Client: The target is the phosphocarrier protein FPr from Planctomycetaceae, possibly just one domain of it: MSPIAHMSGTALISRPVKLNLAQGLHIRACSRVVALVGGFDGQMRIRYGNRSADASSMFDLMQLAALPGADLVLEGQGDGAEAVLDALERFFSQTSESAE

My starting nanobody is: QVQLVESGGGPVEAGGSLRLSCAASGRTSGIGLMAWFRQAPGKEREFLSVLKWRTGRTSIADSVKGRFTMSRDPAKITVYLQMNGLKPEDTAVYYCAAFRLVPGPGGRPRIVDIDWGQGTQVTVSS

This is the structural model for those sequences.
């Protein structure tokens, strides 16, 4: 069994979310996203229009440059994906990342 | 800790070009990303470009795409920002940042440190 197939515990889960953070997906927010995904063995991506980011990659997240109010799509796959998606949704629903 | 020294700023006429440099020194072995930001008076610091150190891959903000290009010299541990077609609205202090990364849980990188340079002033006159 390939490593990819072995890591696939569940179907791909897709969740639309609005970026409510007042400063958008700025540097501290990107760091928080990476931290929230830390320890997750599956795949977690954030899509913004035609751009997509690996949520565990600071490089990918910074290049999204998402502004406040942006419509994002969270995409998760693997054991535990729902818990990580829940955490990301809660984070993006806040108006300030310092509340975390 | 990484020390970053930006240079190459200064006054320039609209339509002109500048090349900024940022030389890194100190504990550079863990640098995974380097980036350029700018901050105009009374505004938030704005992301411009990021470079993945190991591969040299770059991404640039839509607001400056086509005019600004980021590059590196790995031998000097230096990144550059080539700025063409400069406009008065490009007037700002330009900052370099270095992100030290280590392997984290599941082999995913985590940030250990972010170090910033002191900044270099770019002033574009019409």
């Amino acid at each position: 069994m390939s490593p990819i197939a072995h890591m696939s515990g569940t179907a791909l889960i897709s969740r639309p979310v609005k970026l409510n953070l007042a400063q958008g997906l700025h540097i501290r927010a990107c760091s928080r996203v990476v931290a929230l995904v830390g320890g997750f063995d599956g795949q977690m991506r954030i899509r913004y229009g035609n751009r997509s980011a690996d949520a565990s990659s600071m490089f990918d997240l910074m290049q999204l440059a998402a502004l406040p109010g942006a419509d994002l799509v969270l995409e998760g796959q693997g054991d535990g994906a729902e818990a990580v998606l829940d955490a990301l949704e809660r984070f993006f629903s806040q108006t300030s990342e310092s509340a975390e | 800790q990484v020390q970053l020294v930006e240079s190459g700023g200064g006054p320039v006429e609209a339509g002109g070009s500048l090349r900024l440099s940022c030389a890194a020194s100190g504990r550079t072995s863990g640098i995974g990303l380097m980036a350029w930001f700018r901050q105009a008076p009374g505004k938030e610091r704005e992301f411009l470009s990021v470079l993945k150190w190991r591969t040299g891959r770059t991404s640039i903000a839509d607001s400056v795409k086509g005019r600004f290009t980021m590059s590196r010299d790995p031998a000097k541990i230096t990144v550059y920002l080539q700025m063409n077609g400069l406009k008065p609205e490009d007037t700002a202090v330009y900052y370099c940042a270095a992100f030290r990364l280590v392997p984290g849980p599941g082999g995913r990188p985590r940030i250990v440190d972010i170090d910033w340079g002191q900044g270099t002033q770019v002033t574009v006159s019409s």

Where is the site?

Consultant: It spans the target's helical residues Ile27, Ser31, Val34, Met58, Phe59, Met62 and Gln63, and nearby loops including Gly39 to Gly42. Numbering is sequential along each chain, with no antibody scheme. Every structure and binding effect here is computed, not measured.

Client: As a first step, can I order Ser59 to Gly with Arg108 to Lys without worrying about losing binding?

Consultant: Yes, predicted binding improves greatly, making this the running best. The starting nanobody has no reliable placement on the target. Now Gly59 in CDR2 grazes the target's Phe59 and Gln63, and Lys108 in CDR3 rests against its Ser56. Neither mutation can be credited separately.

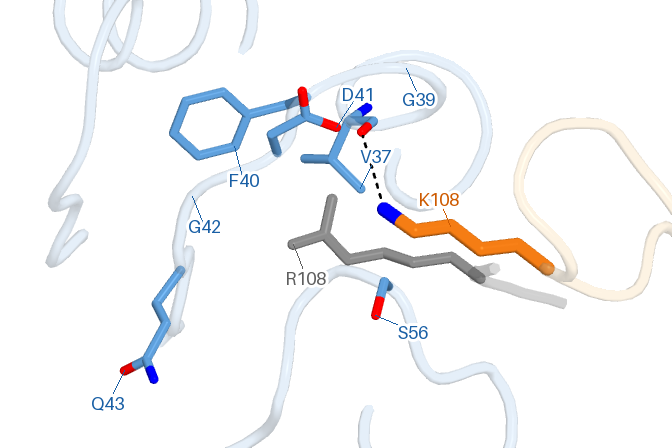
Arg108 to Lys near the target's Phe40, Gly42 and Ser56, with the old side chain gray, the new one orange and target residues blue. The close-ups each come from a single predicted structure, whose polar contacts are dashed; the text follows the consensus of the predictions, so the two can differ.

Client: Describe the binding consequence of Phe99 to Ile, in CDR3 or two.

Consultant: Large predicted improvement. Phe99 contacts the target's Ile27 and Met62, whereas Ile99 sits against both Met58 and Met62. The binder's Ile111 gains the target's Ser31 and Val34, and its Ile114 picks up Ile27, though binder Ile60 loses a backbone hydrogen bond to target Arg51. The smaller, branched side chain probably lets the hydrophobic surfaces fit together better. This becomes the running best.

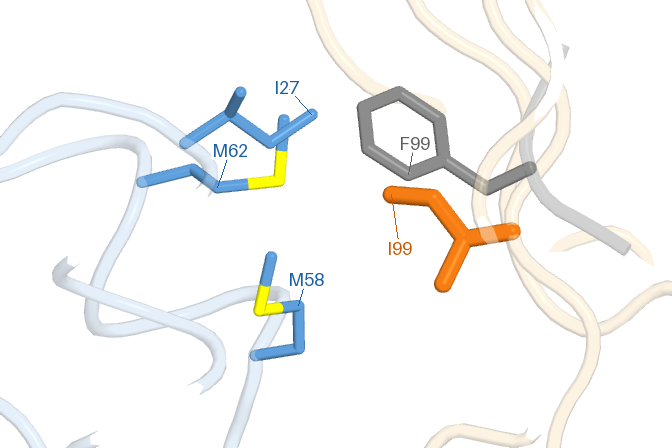
Phe99 to Ile beside the target's Ile27, Met58 and Met62.

Client: How would you describe the impact of Leu33 to Thr with Thr58 to Ala?

Consultant: Negligible, by prediction, so neither is kept. Leu33 in CDR1 lies against the target's Met58 and Phe59; Thr33 only brushes Phe59, as binder position 58 does before and after. Losses include binder Lys108's hydrogen bonds to the target's Phe40 and Gly42 backbone, perhaps offset by new contacts from the binder's Pro109 and Val112.

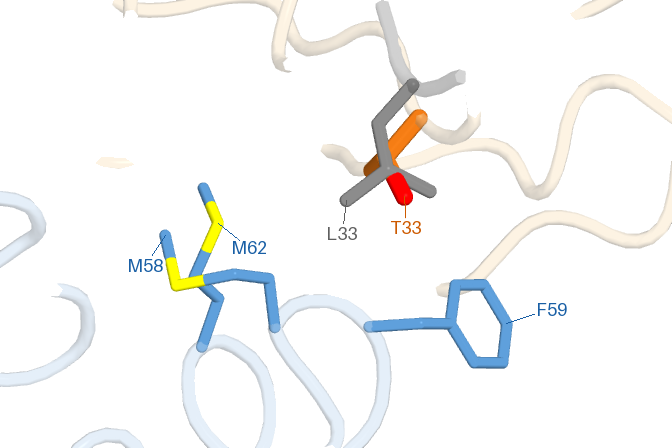
Leu33 to Thr near the target's Met58, Phe59 and Met62.

Client: Will Ile99 to Trp let the binder engage the target more strongly?

Consultant: No, far less strongly in the model, so Ile99 stays. Trp99 keeps the target's Met58 and Met62 and adds Ile27, but the binder's framework Phe37 loses Met62. Since Phe also does poorly here, aromatic bulk seems to disturb the surrounding fit.

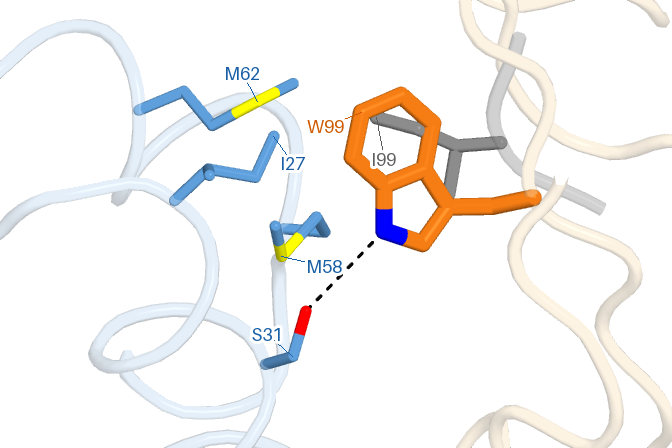
Ile99 to Trp among the target's Ile27, Ser31, Met58 and Met62.

Client: Can I order Gly106 to Pro without risking binding?

Consultant: Yes, binding is expected to hold steady, though the running best keeps Gly. Neither residue makes lasting target contact from this CDR3 position. The binder's Val112 gains contacts, while its Lys108 loses the backbone hydrogen bonds and its Ile111 loses target Ser31. Proline may rearrange the loop without net benefit.

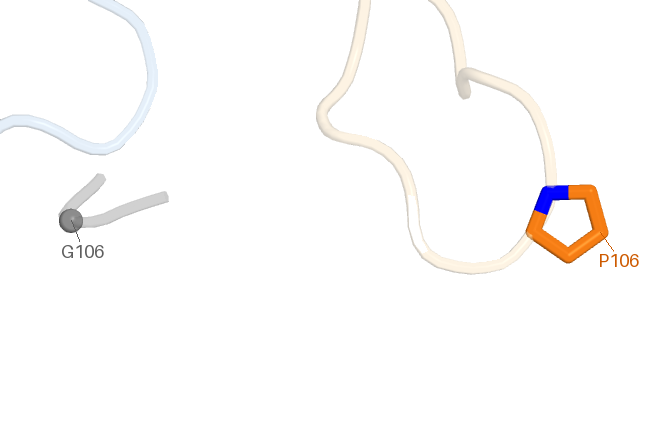
Gly106 to Pro, with the old binder laid onto the new pose and no target residue close enough to draw.

Client: What is the predicted binding consequence of Arg57 to His?

Consultant: None. Arg57 in CDR2 leans on the target's Phe59, and the shorter His57 only skims it, suggesting that this contact contributes little. The running best is unchanged.

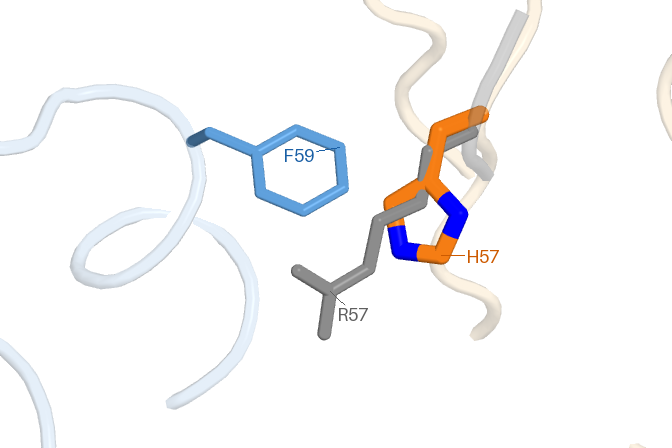
Arg57 to His beside the target's Phe59.

Client: What is the impact of Leu33 to Ile with Lys52 to His?

Consultant: Negligible in the prediction, and the pair is not carried forward. Ile33 retains the target's Phe59 but gives up Met58. In CDR2, His52 meets the same Phe59 ring as Lys52 does.

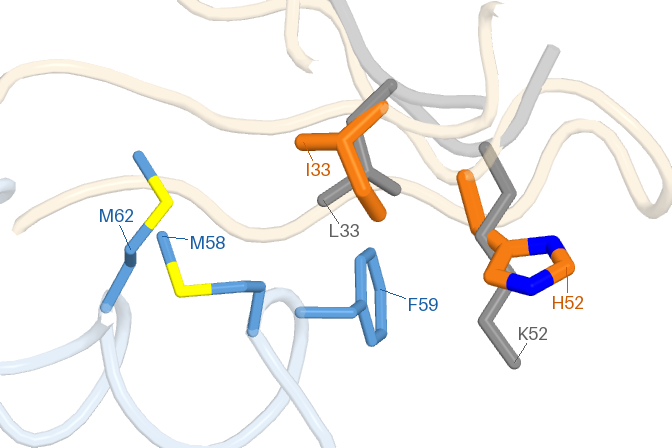
Leu33 to Ile and Lys52 to His near the target's Met58, Phe59 and Met62.

Client: Will Gly106 to Tyr make the binder engage more strongly?

Consultant: Yes, more strongly by prediction, and it joins the running best. Where glycine has no consistent contact, the tyrosine lies along the target's Gly39, Phe40 and Asp41, and binder Lys108 also gains target Gly38. A flat ring plausibly suits this stretch, where glycines leave the backbone accessible.

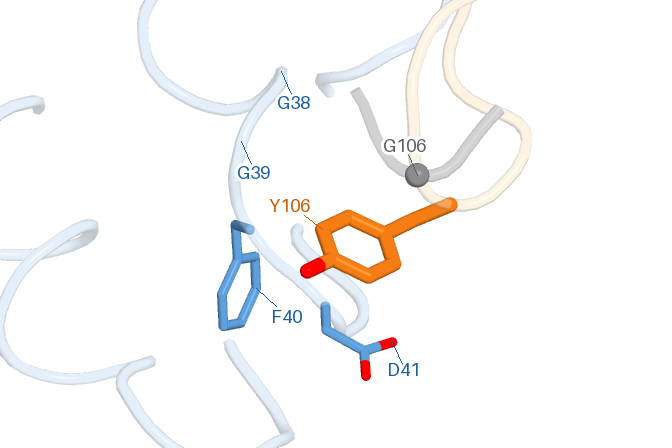
Gly106 to Tyr beside the target's Gly38, Gly39, Phe40 and Asp41.

Client: Can I order Lys52 to Arg without losing binding?

Consultant: Yes, modelled binding holds steady. Both long, positively charged side chains rest on the target's Phe59. With nothing gained, Lys52 stays.

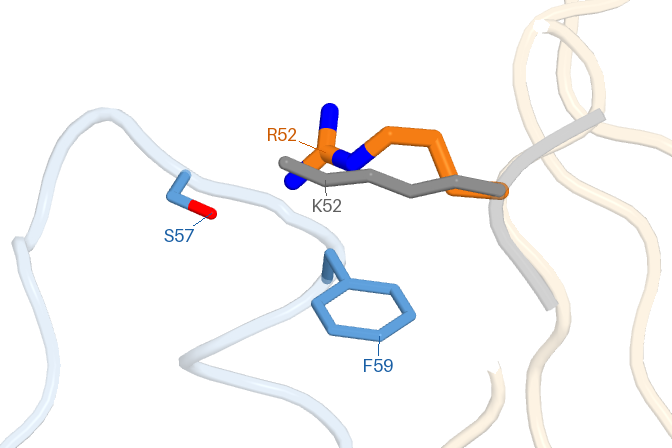
Lys52 to Arg near the target's Ser57 and Phe59.

Client: Give me a verdict on the expected effect of Pro109 to Thr on binding.

Consultant: None. Either residue at this CDR3 position only grazes the target's Val34 and Ser56, and proline's rigidity appears dispensable. The running best keeps Pro109.

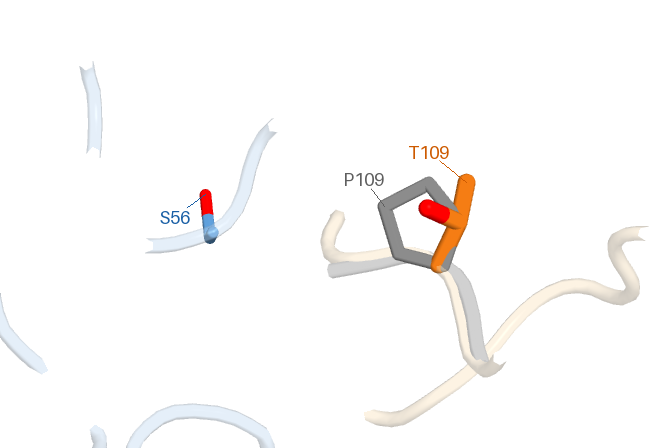
Pro109 to Thr near the target's Ser56.

Client: How would you describe the impact of Lys52 to Leu?

Consultant: Most likely negligible, according to the model, so it is not adopted. Leucine preserves lysine's contact with the target's Phe59, which suggests the positive charge is unnecessary.

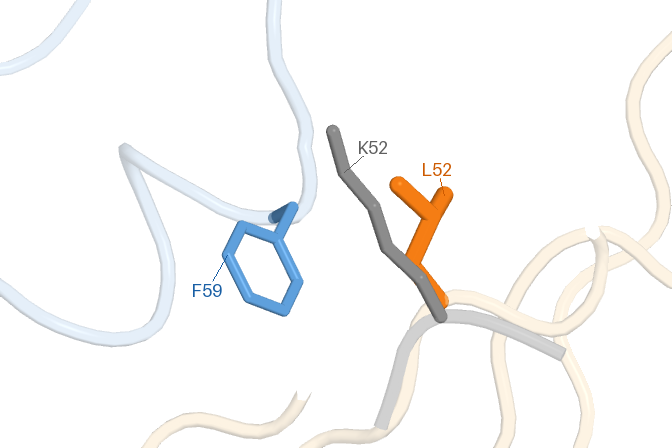
Lys52 to Leu beside the target's Phe59.

Client: Will Tyr106 to Phe strengthen engagement?

Consultant: No, predicted strength is about the same, and Tyr106 remains. Phe106 covers the same target residues, Gly39, Phe40 and Asp41, so the ring probably matters more than the hydroxyl.

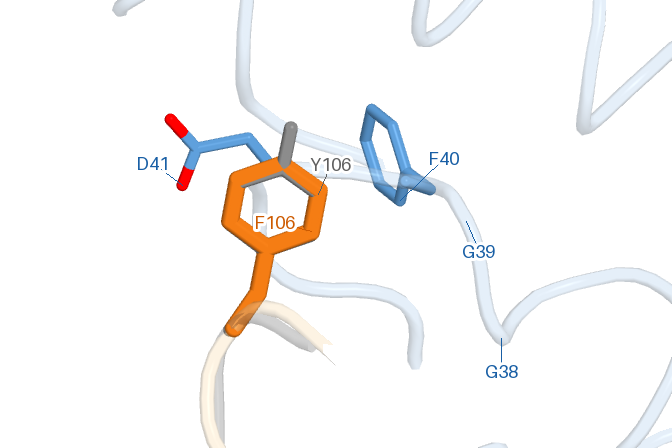
Tyr106 to Phe beside the target's Gly38, Gly39, Phe40 and Asp41.

Client: Can I order Lys108 to Leu without worrying about binding?

Consultant: No, binding is predicted to drop, so Lys108 stays. Lysine touches the target's Gly38 and Ser56 and hydrogen-bonds to the backbone of its Phe40 and Gly42. Leucine's side chain cannot donate such bonds and makes no persistent contact. The binder's Tyr106 also loses its loop contacts, despite gains by its Pro109 and Val112. Earlier steps shed those hydrogen bonds harmlessly, so the cost here may lie in dislodging the tyrosine too.

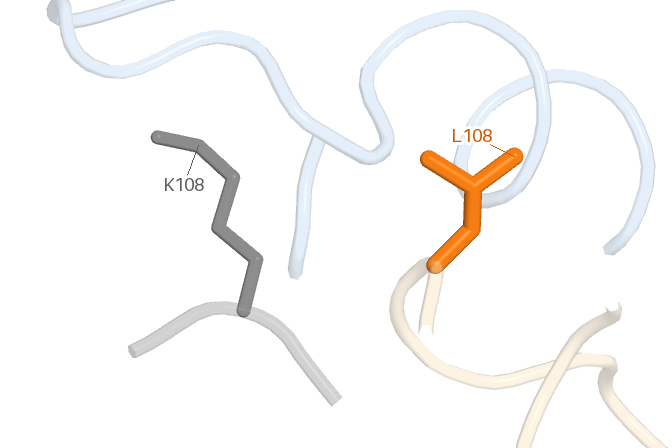
Lys108 to Leu, with the old binder laid onto the new pose and no target residue near enough to draw.

Client: What is the computed binding consequence of Leu51 to Ile with Lys108 to His?

Consultant: None. Position 51 in CDR2 only brushes the target's Phe59 either way. His108 keeps the target's Gly38 and Ser56 and the hydrogen bond to Phe40, losing the one to Gly42. A different donor may therefore suffice. Neither mutation is kept.

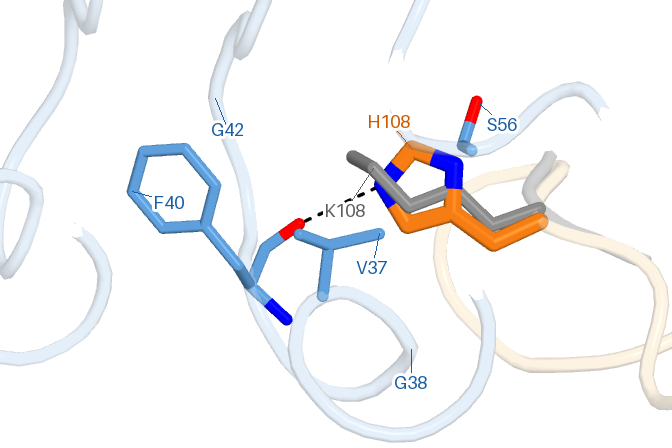
Lys108 to His near the target's Gly38, Phe40, Gly42 and Ser56.

Client: What impact does Arg57 to Glu have?

Consultant: A negligible one, the prediction says. Glu57 lies against the target's Phe59 as arginine does, so charge seems unimportant here. The running best stands.

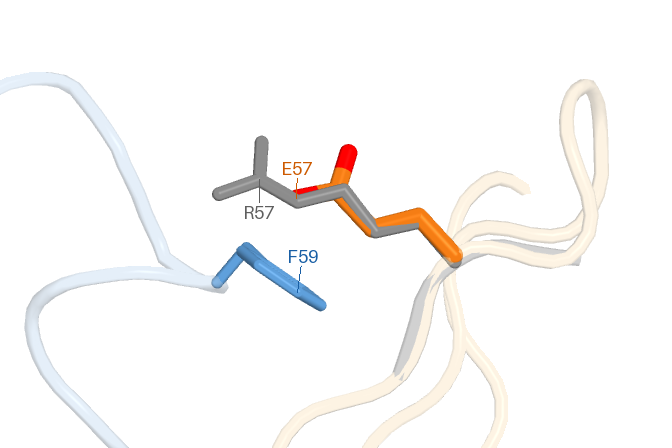
Arg57 to Glu beside the target's Phe59.

Client: Will Lys52 to Trp with Tyr106 to His let the binder engage more strongly?

Consultant: No, far less strongly by prediction, and both are discarded. Lys52 meets the target's Phe59 and Tyr106 its Gly39 to Asp41 stretch, but the double mutant cannot be placed with confidence. Tryptophan might crowd the interface, or histidine might cover the loop poorly; this step cannot separate them.

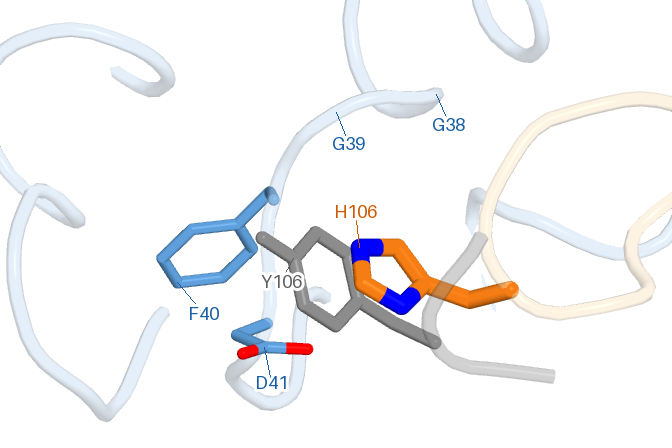
Tyr106 to His with the target's Gly38, Gly39, Phe40 and Asp41.

Client: Which design is best overall?

Consultant: The one carrying Ser59 to Gly, Phe99 to Ile, Gly106 to Tyr and Arg108 to Lys. It has a confidently modelled interface and far better predicted binding than the start: QVQLVESGGGPVEAGGSLRLSCAASGRTSGIGLMAWFRQAPGKEREFLSVLKWRTGRTGIADSVKGRFTMSRDPAKITVYLQMNGLKPEDTAVYYCAAIRLVPGPYGKPRIVDIDWGQGTQVTVSS

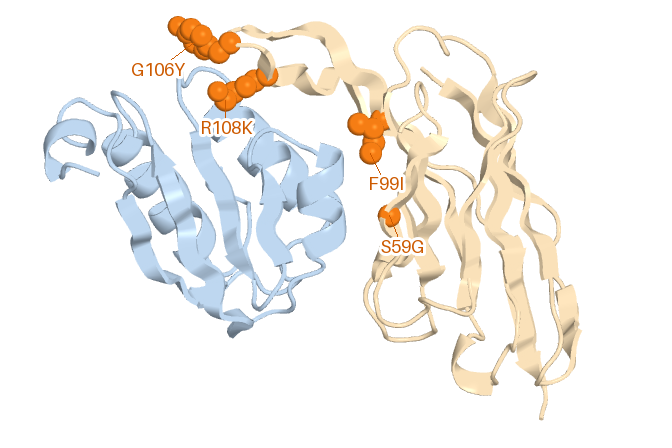
The final complex, with the target pale blue, the binder pale orange and side chains that differ from the start as orange spheres.

Client: So what does this target want from a binder?

Consultant: The predictions favor hydrophobic cover for the target's Ile27, Val34, Met58 and Met62. The binder supplies it through a compact, branched Ile99, supported by Ile111, Ile114 and framework Phe37, Phe47 and Trp116. At the edge, binder Asp62 forms a salt bridge with target Arg51.

For the target's Gly38 to Gly42 stretch, they favor Tyr or Phe at binder position 106 and a hydrogen-bond donor at 108, Lys or possibly His. Around target Phe59, binder positions 33, 52 and 57 tolerate several substitutions without gaining from them. Gly59 is worth retaining, although its own contribution is unknown.

They argue against Phe or Trp at binder position 99, Leu at 108, and combining Trp52 with His106.